Researcher: The target is a Rieske 2Fe-2S domain-containing protein from Myxococcota, possibly just one domain of it. The site spans both ends of its chain and several loops, and the binder is a nanobody.

Target sequence: MALRVRVCSRLDVQAGALKAFDVTGVTWPVLVTVVDGEVVAVPGVCPHEDVGLATARLDRGELTCPGHGYVFDLRDGKCAHDPTLLLRRYPVTIVGGEIYVDLL

Starting nanobody: QVQLQESGGGLVQAGGSLRLSCAKSGRTSSIDVMGWFRQAPGKEREFVAAILWGDGITNYADSVKGRFTILRDKGMNTAYLQMNSLEPEDTAVYYCAAAGPGVGRGGLIIFWGQGTQVTVSS

Structure prediction before any mutation:
């Protein structure tokens, strides 16, 4: 772990809801939800193009980008439409009920 | 789309100082953090220092705390590693790293420089 930042409380997030958190010094918001009982955090920008993901549709662990409708499976970050695209999942650590992500 | 160019390495005697530079270019607007890692012969690449690009929060490996300082100049798109009180154990290839949410075909979101050699003689 090279640089870890606090994002939110574990109490701020739940399955089926995608929440966006601004982190001071980080360009795009960190998007957080719960998939299959695990906290998942992703950058708030689509890897296909520079489109914000804060308003993306979340359905059963799949995130649909509002740009061209590309779908990313949050369980592994893979794109349904282009196997060369990956939505990075930040490594997550929970300490004392607070969610941290690794940026580097 | 992001290129990193390190400079400033060289040969120095123990107790001496060097300053490394790493300039980023290309599509750098999404880079949120820069840092340095190092790799000595026969060892794994290890973390040295990192800086959050926007607000300047830093982190250091325990082995370099108090001796190394990471700095950035936003106008020059450049991070610096000031290395003081160098020891022979600091001898390694130093790699600049930059990371942020980006378009990563094949999943890579960390960009690396080519590396610069630092050699500390006793």
């Amino acid at each position: 772990m090279a640089l870890r930042v606090r994002v939110c409380s574990r109490l701020d997030v739940q399955a089926g809801a995608l929440k966006a958190f601004d982190v001071t010094g980080v360009t795009w918001p960190v998007l957080v939800t719960v998939v299959d009982g695990e906290v998942v955090a992703v950058p708030g920008v689509c890897p296909h193009e520079d489109v914000g993901l804060a308003t993306a549709r979340l359905d059963r662990g799949e995130l649909t980008c509002p740009g061209h409708g590309y779908v990313f499976d949050l369980r592994d970050g893979k794109c349904a439409h282009d196997p060369t695209l990956l939505l990075r999942r930040y490594p997550v650590t929970i300490v004392g009920g607070e969610i941290y992500v690794d940026l580097l | 789309q992001v290129q990193l160019q390190e400079s400033g390495g060289g040969l120095v005697q123990a107790g001496g100082s060097l300053r490394l530079s790493c300039a980023k270019s290309g599509r750098t607007s999404s880079i949120d953090v820069m840092g340095w890692f190092r790799q000595a012969p026969g060892k794994e690449r290890e973390f040295v220092a990192a800086i959050l690009w926007g607000d300047g929060i830093t982190n250091y490996a325990d082995s370099v705390k108090g001796r190394f300082t990471i700095l950035r100049d936003k106008g020059m798109n450049t991070a610096y590693l000031q290395m003081n009180s160098l020891e022979p154990e600091d001898t390694a290839v130093y790699y600049c790293a930059a990371a942020g949410p980006g378009v990563g075909r094949g999943g890579l979101i960390i960009f690396w420089g080519q590396g610069t050699q630092v050699t500390v003689s006793s």

Numbering runs sequentially along each chain, not by an antibody scheme. How do the two meet?

Modeller: The structures and binding effects here are all computed predictions, not experimental results. The nanobody's CDR1 and CDR2 meet the target's G25 to T27 loop and, with framework F37 and F47, cover target A2, L3, L103 and L104. CDR3 reaches target P43, V45, P47, T84, R88 and L104. Each mutant is compared with the incumbent, the best design so far.

Researcher: What does L52Y+V103Y do, in CDR2 and CDR3?

Modeller: It gives a predicted loss. Binder L52 rests against target L3 and G25, and binder V103 against target P47. The tyrosines may be too bulky, but the mutant cannot be placed reliably, and neither can be blamed alone.

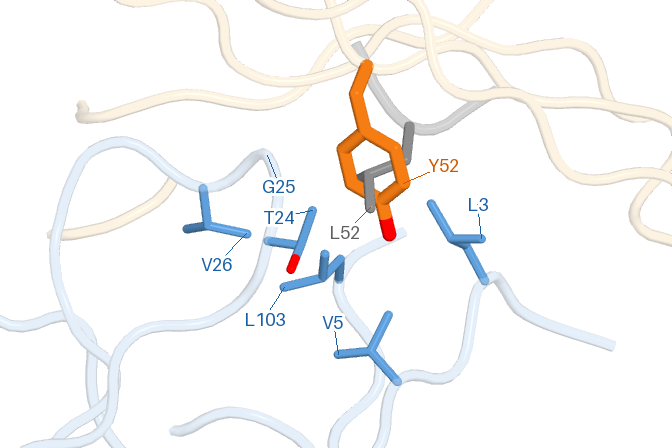
L52Y near target L3, G25 and L103, with the old side chain gray, the new one orange and target residues blue. In every panel, a dashed line is a polar contact in that particular model; only those that persist from model to model count as bonds in the text.

Researcher: And D32Q+V33Y, in CDR1?

Modeller: A large predicted loss. Binder D32 touches target V26 and hydrogen-bonds to T27, while binder V33 sits among target L3, L103 and L104. Both a polar and a hydrophobic contact are put at risk, and no dependable structure shows which matters more.

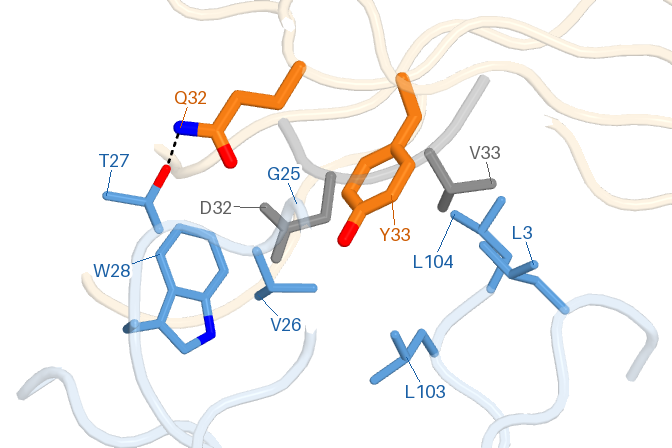
D32Q+V33Y beside target L3, V26, T27, L103 and L104.

Researcher: How does L52I fare?

Modeller: It comes out as a predicted loss. Isoleucine keeps the contacts with target L3 and G25 and adds L103, so the contacts don't explain the result. Branching closer to the backbone may fit less comfortably.

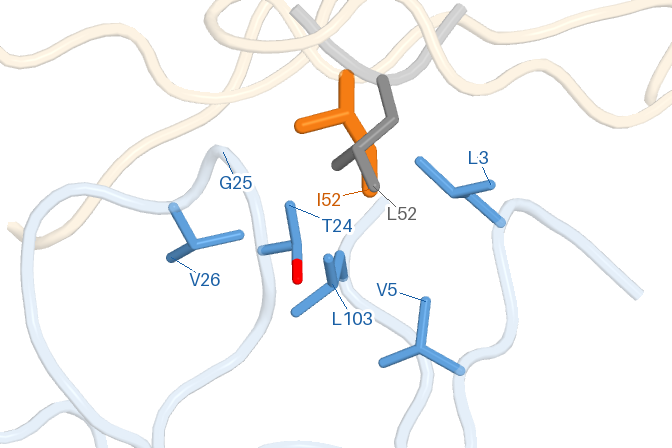
L52I with target L3, G25 and L103.

Researcher: What about D32M?

Modeller: The result is a predicted loss. Methionine could supply nonpolar contact with target V26, but cannot reproduce aspartate's hydrogen bonding to target T27. That is an inference, since the mutant's placement is uncertain.

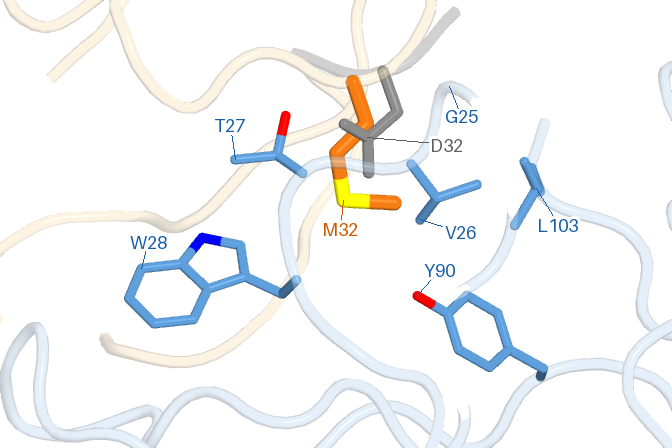
D32M near target V26, T27 and W28.

Researcher: And D32S?

Modeller: Here the predicted loss is large, with no clear binding arrangement. Serine can hydrogen-bond, but it is shorter and uncharged, so polarity alone seems insufficient beside target V26 and T27.

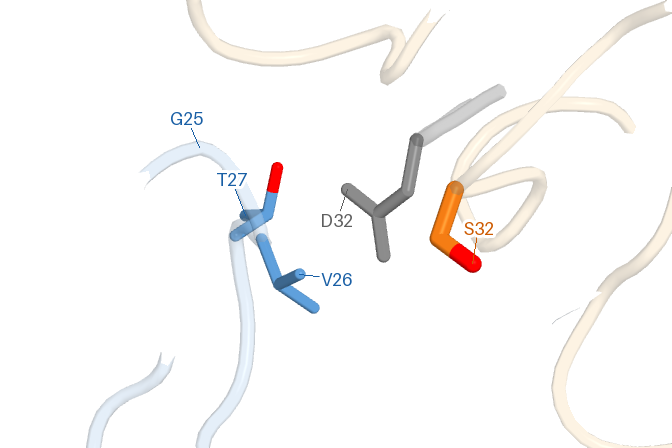
D32S beside target G25, V26 and T27.

Researcher: What happens with L52P?

Modeller: A predicted loss. Proline still touches target G25 but gives up L3. Binder F47 gains contact with target M1, and binder G54 a backbone hydrogen bond with target G25, but these apparently don't make up for leucine's fit.

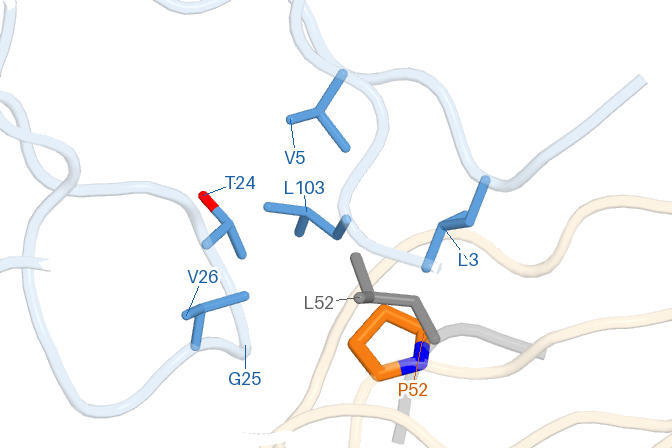
L52P with target L3, G25 and V26.

Researcher: How about A99G+I109K, in CDR3?

Modeller: That pair brings a predicted loss. Binder A99 only grazes target L103 and L104, while binder I109 lies against target R88. Lysine would put a positive charge beside that arginine, and glycine could loosen the loop, but the new contacts are unresolved and the effects can't be separated.

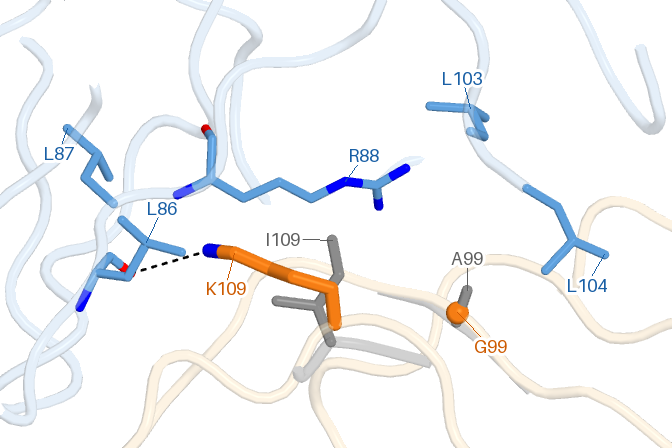
A99G+I109K near target R88, L103 and L104.

Researcher: What does V33W do?

Modeller: It produces a predicted loss. Tryptophan keeps target L3, L103 and L104 and hydrogen-bonds to the L103 backbone, and binder S29, F47 and N59 gain contacts too. However, binder I109 leaves target R88, and binder I110 leaves target L104. The big ring may win its local contacts by displacing CDR3.

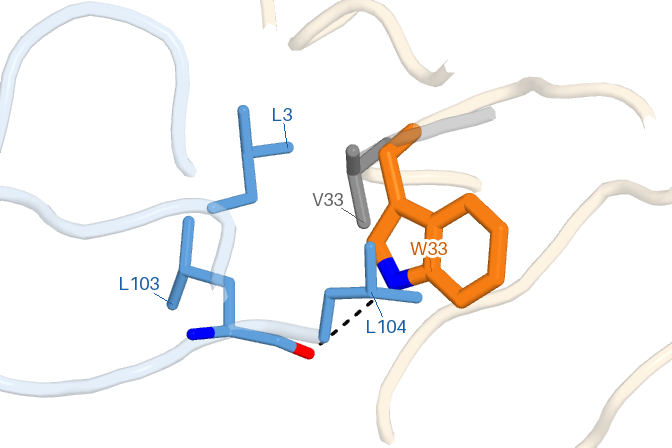
V33W among target L3, L103 and L104.

Researcher: And I110A, in CDR3?

Modeller: A predicted loss follows. Isoleucine leans on target L104, and alanine is probably too short to cover that leucine, though the mutant's geometry is too uncertain to confirm it.

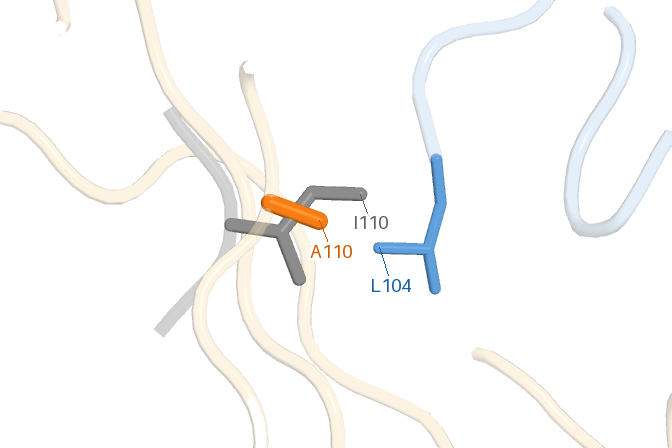
I110A beside target L104.

Researcher: What about P101H, in the same loop?

Modeller: Predicted binding is essentially unchanged, so the starting design remains the incumbent. Histidine keeps proline's contacts with target P43 and V45 and adds W28. Binder A50 also meets target L3, and the binder's G100 backbone hydrogen-bonds to target R88. Extra contacts need not make a better design.

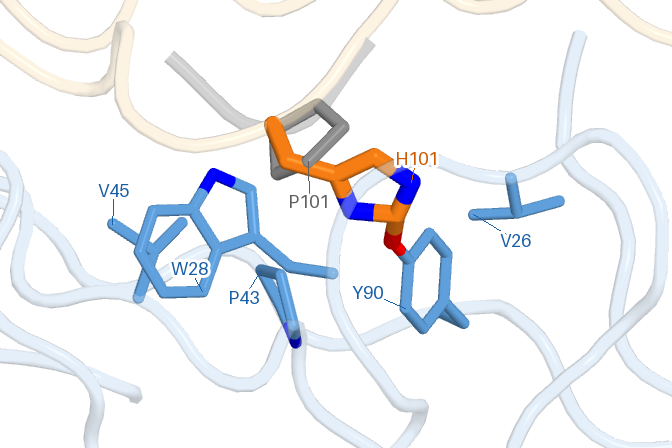
P101H with target W28, P43 and V45.

Researcher: How does D55N, in CDR2, fare?

Modeller: It gives a predicted gain and becomes the incumbent. Asparagine keeps aspartate's contact with target G25 and adds a hydrogen bond to the target's T24 backbone, while binder A50 settles against target L3. The amide is similar in size to the carboxylate but neutral and able to donate a hydrogen bond, which plausibly suits exposed backbone.

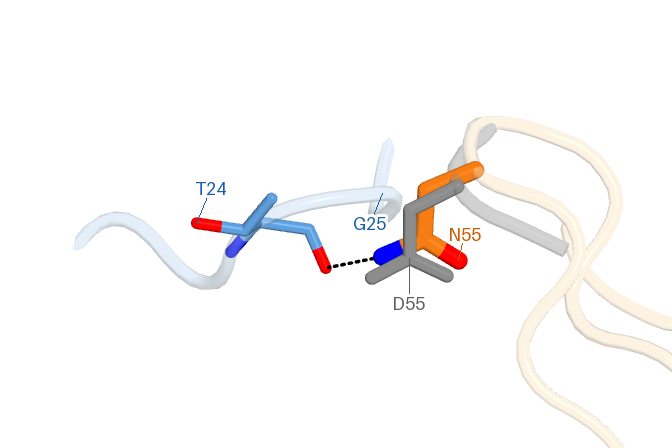
D55N beside target T24 and G25.

Researcher: On that background, what does D32Y+A99F do?

Modeller: The predicted loss is large. In the incumbent, D32 touches target V26 and bonds to both the side chain and backbone of T27, while binder A99 skims target L103 and L104. Aromatic rings may crowd either spot, but no trustworthy arrangement emerges.

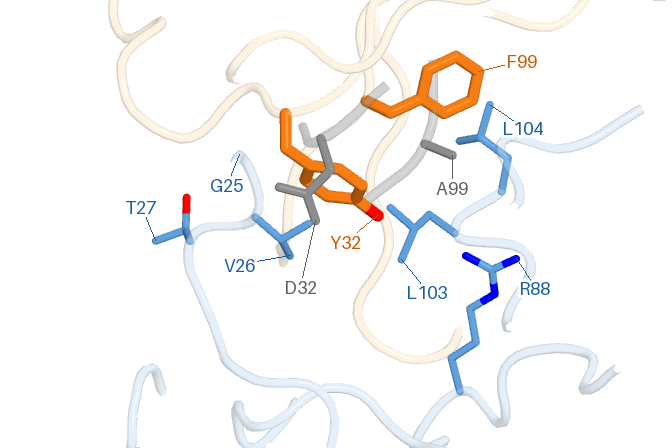
D32Y+A99F near target V26, T27, R88, L103 and L104.

Researcher: And A50I+N55I, both in CDR2?

Modeller: A large predicted loss, with the complex left poorly defined. Binder A50 lies against target A2 and L3, where isoleucine may not fit. N55I also removes the amide that bonds to the target's T24 backbone. Either or both could be responsible.

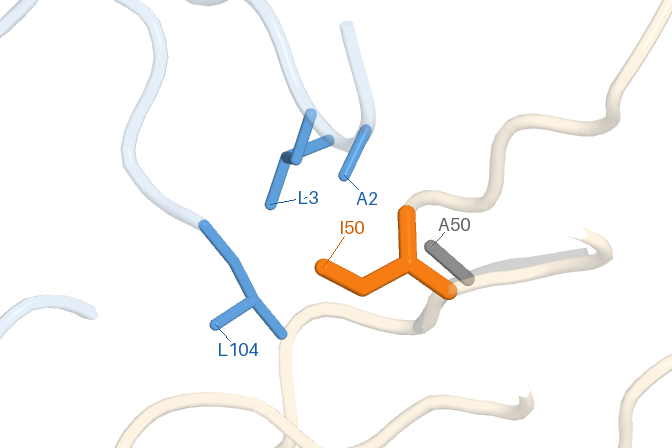
A50I with target A2, L3 and L104.

Researcher: What happens with I31L+A99S, in CDR1 and CDR3?

Modeller: This is a predicted gain, and both mutations join D55N in the incumbent. Where alanine only brushed target L103 and L104, serine's small hydroxyl hydrogen-bonds to target R88. Binder N55 also nestles against target T24. Binder residue 31 has no lasting target contact before or after, so serine is the likelier contributor, but neither mutation is tested alone.

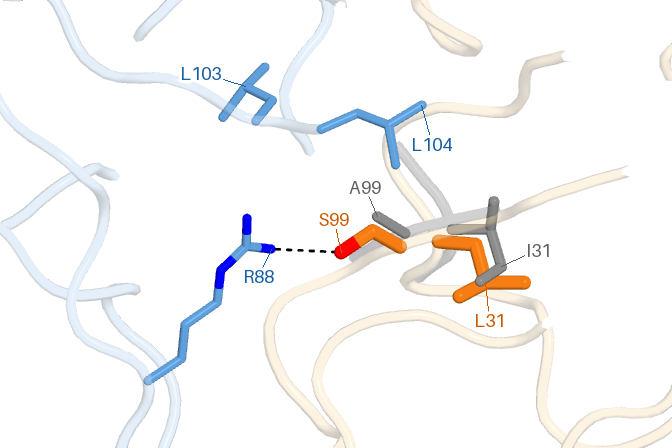
I31L+A99S with target R88, L103 and L104.

Researcher: How about D32I?

Modeller: It brings a large predicted loss. Isoleucine contacts target L103 instead of V26, and the hydrogen bonds to target T27 disappear. A hydrophobic contact seems a poor exchange for aspartate's hold on that loop.

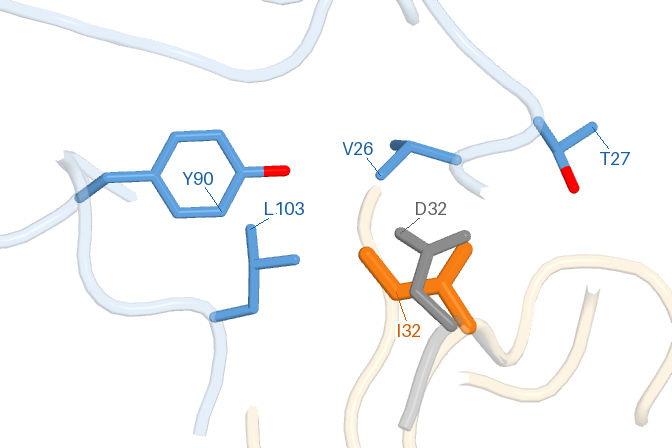
D32I near target V26, T27 and L103.

Researcher: And P101G?

Modeller: A predicted gain, making this mutant the incumbent. Proline sat against target P43 and V45, whereas glycine hardly reaches them or target R88 and Y90. Elsewhere, binder V103 now meets target R88, and binder R105 hydrogen-bonds to the backbone of target P47 and H48, although binder N55 loses its close packing with target T24. Since histidine here makes little difference, glycine's flexibility or small size may be what lets CDR3 settle better.

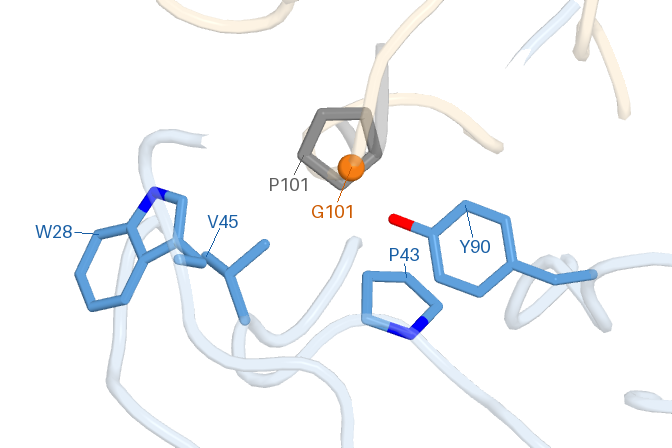
P101G with target W28, P43, V45 and Y90.

Researcher: Which design is best overall?

Modeller: The one carrying I31L+D55N+A99S+P101G, a large predicted gain over the start, with a confidently modelled interface.

Final sequence: QVQLQESGGGLVQAGGSLRLSCAKSGRTSSLDVMGWFRQAPGKEREFVAAILWGNGITNYADSVKGRFTILRDKGMNTAYLQMNSLEPEDTAVYYCAASGGGVGRGGLIIFWGQGTQVTVSS

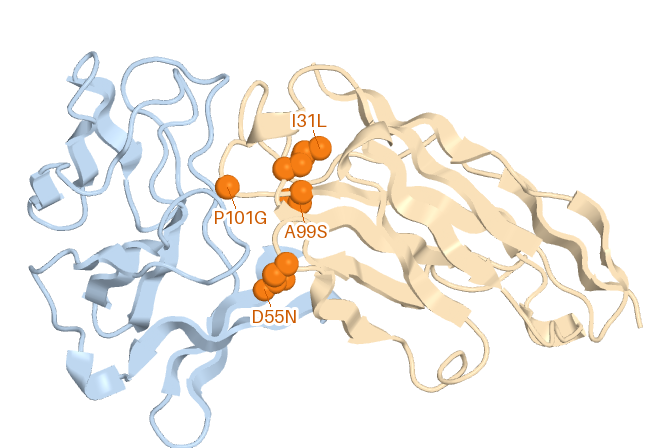
The whole final complex, with the target pale blue, the binder pale orange and the side chains that differ from the start as orange spheres.

Researcher: So what does this target want from a binder?

Modeller: The predictions favor closely fitting hydrophobic cover over target A2, L3, L103 and L104, supplied by binder V33, A50, L52 and I110 with framework F37 and F47. Along the target's T24 to T27 loop they favor specific polar groups: aspartate at binder position 32, where every replacement tried is a predicted loss, and asparagine at 55.

Around target R88, the favored CDR3 has a small hydroxyl at 99, glycine at 101 and aliphatic side chains at 103 and 109. Its glycine-rich backbone bonds to target T84, L86 and R88. Binder R105 reaches the backbone of target P47 and H48, and binder R27 forms a salt bridge with target D50.

The predictions argue against aromatics at binder position 33, reshaping L52 and shortening I110. Bulk at 50 or 99 and lysine at 109 also look unfavorable, though that evidence comes only from paired mutations.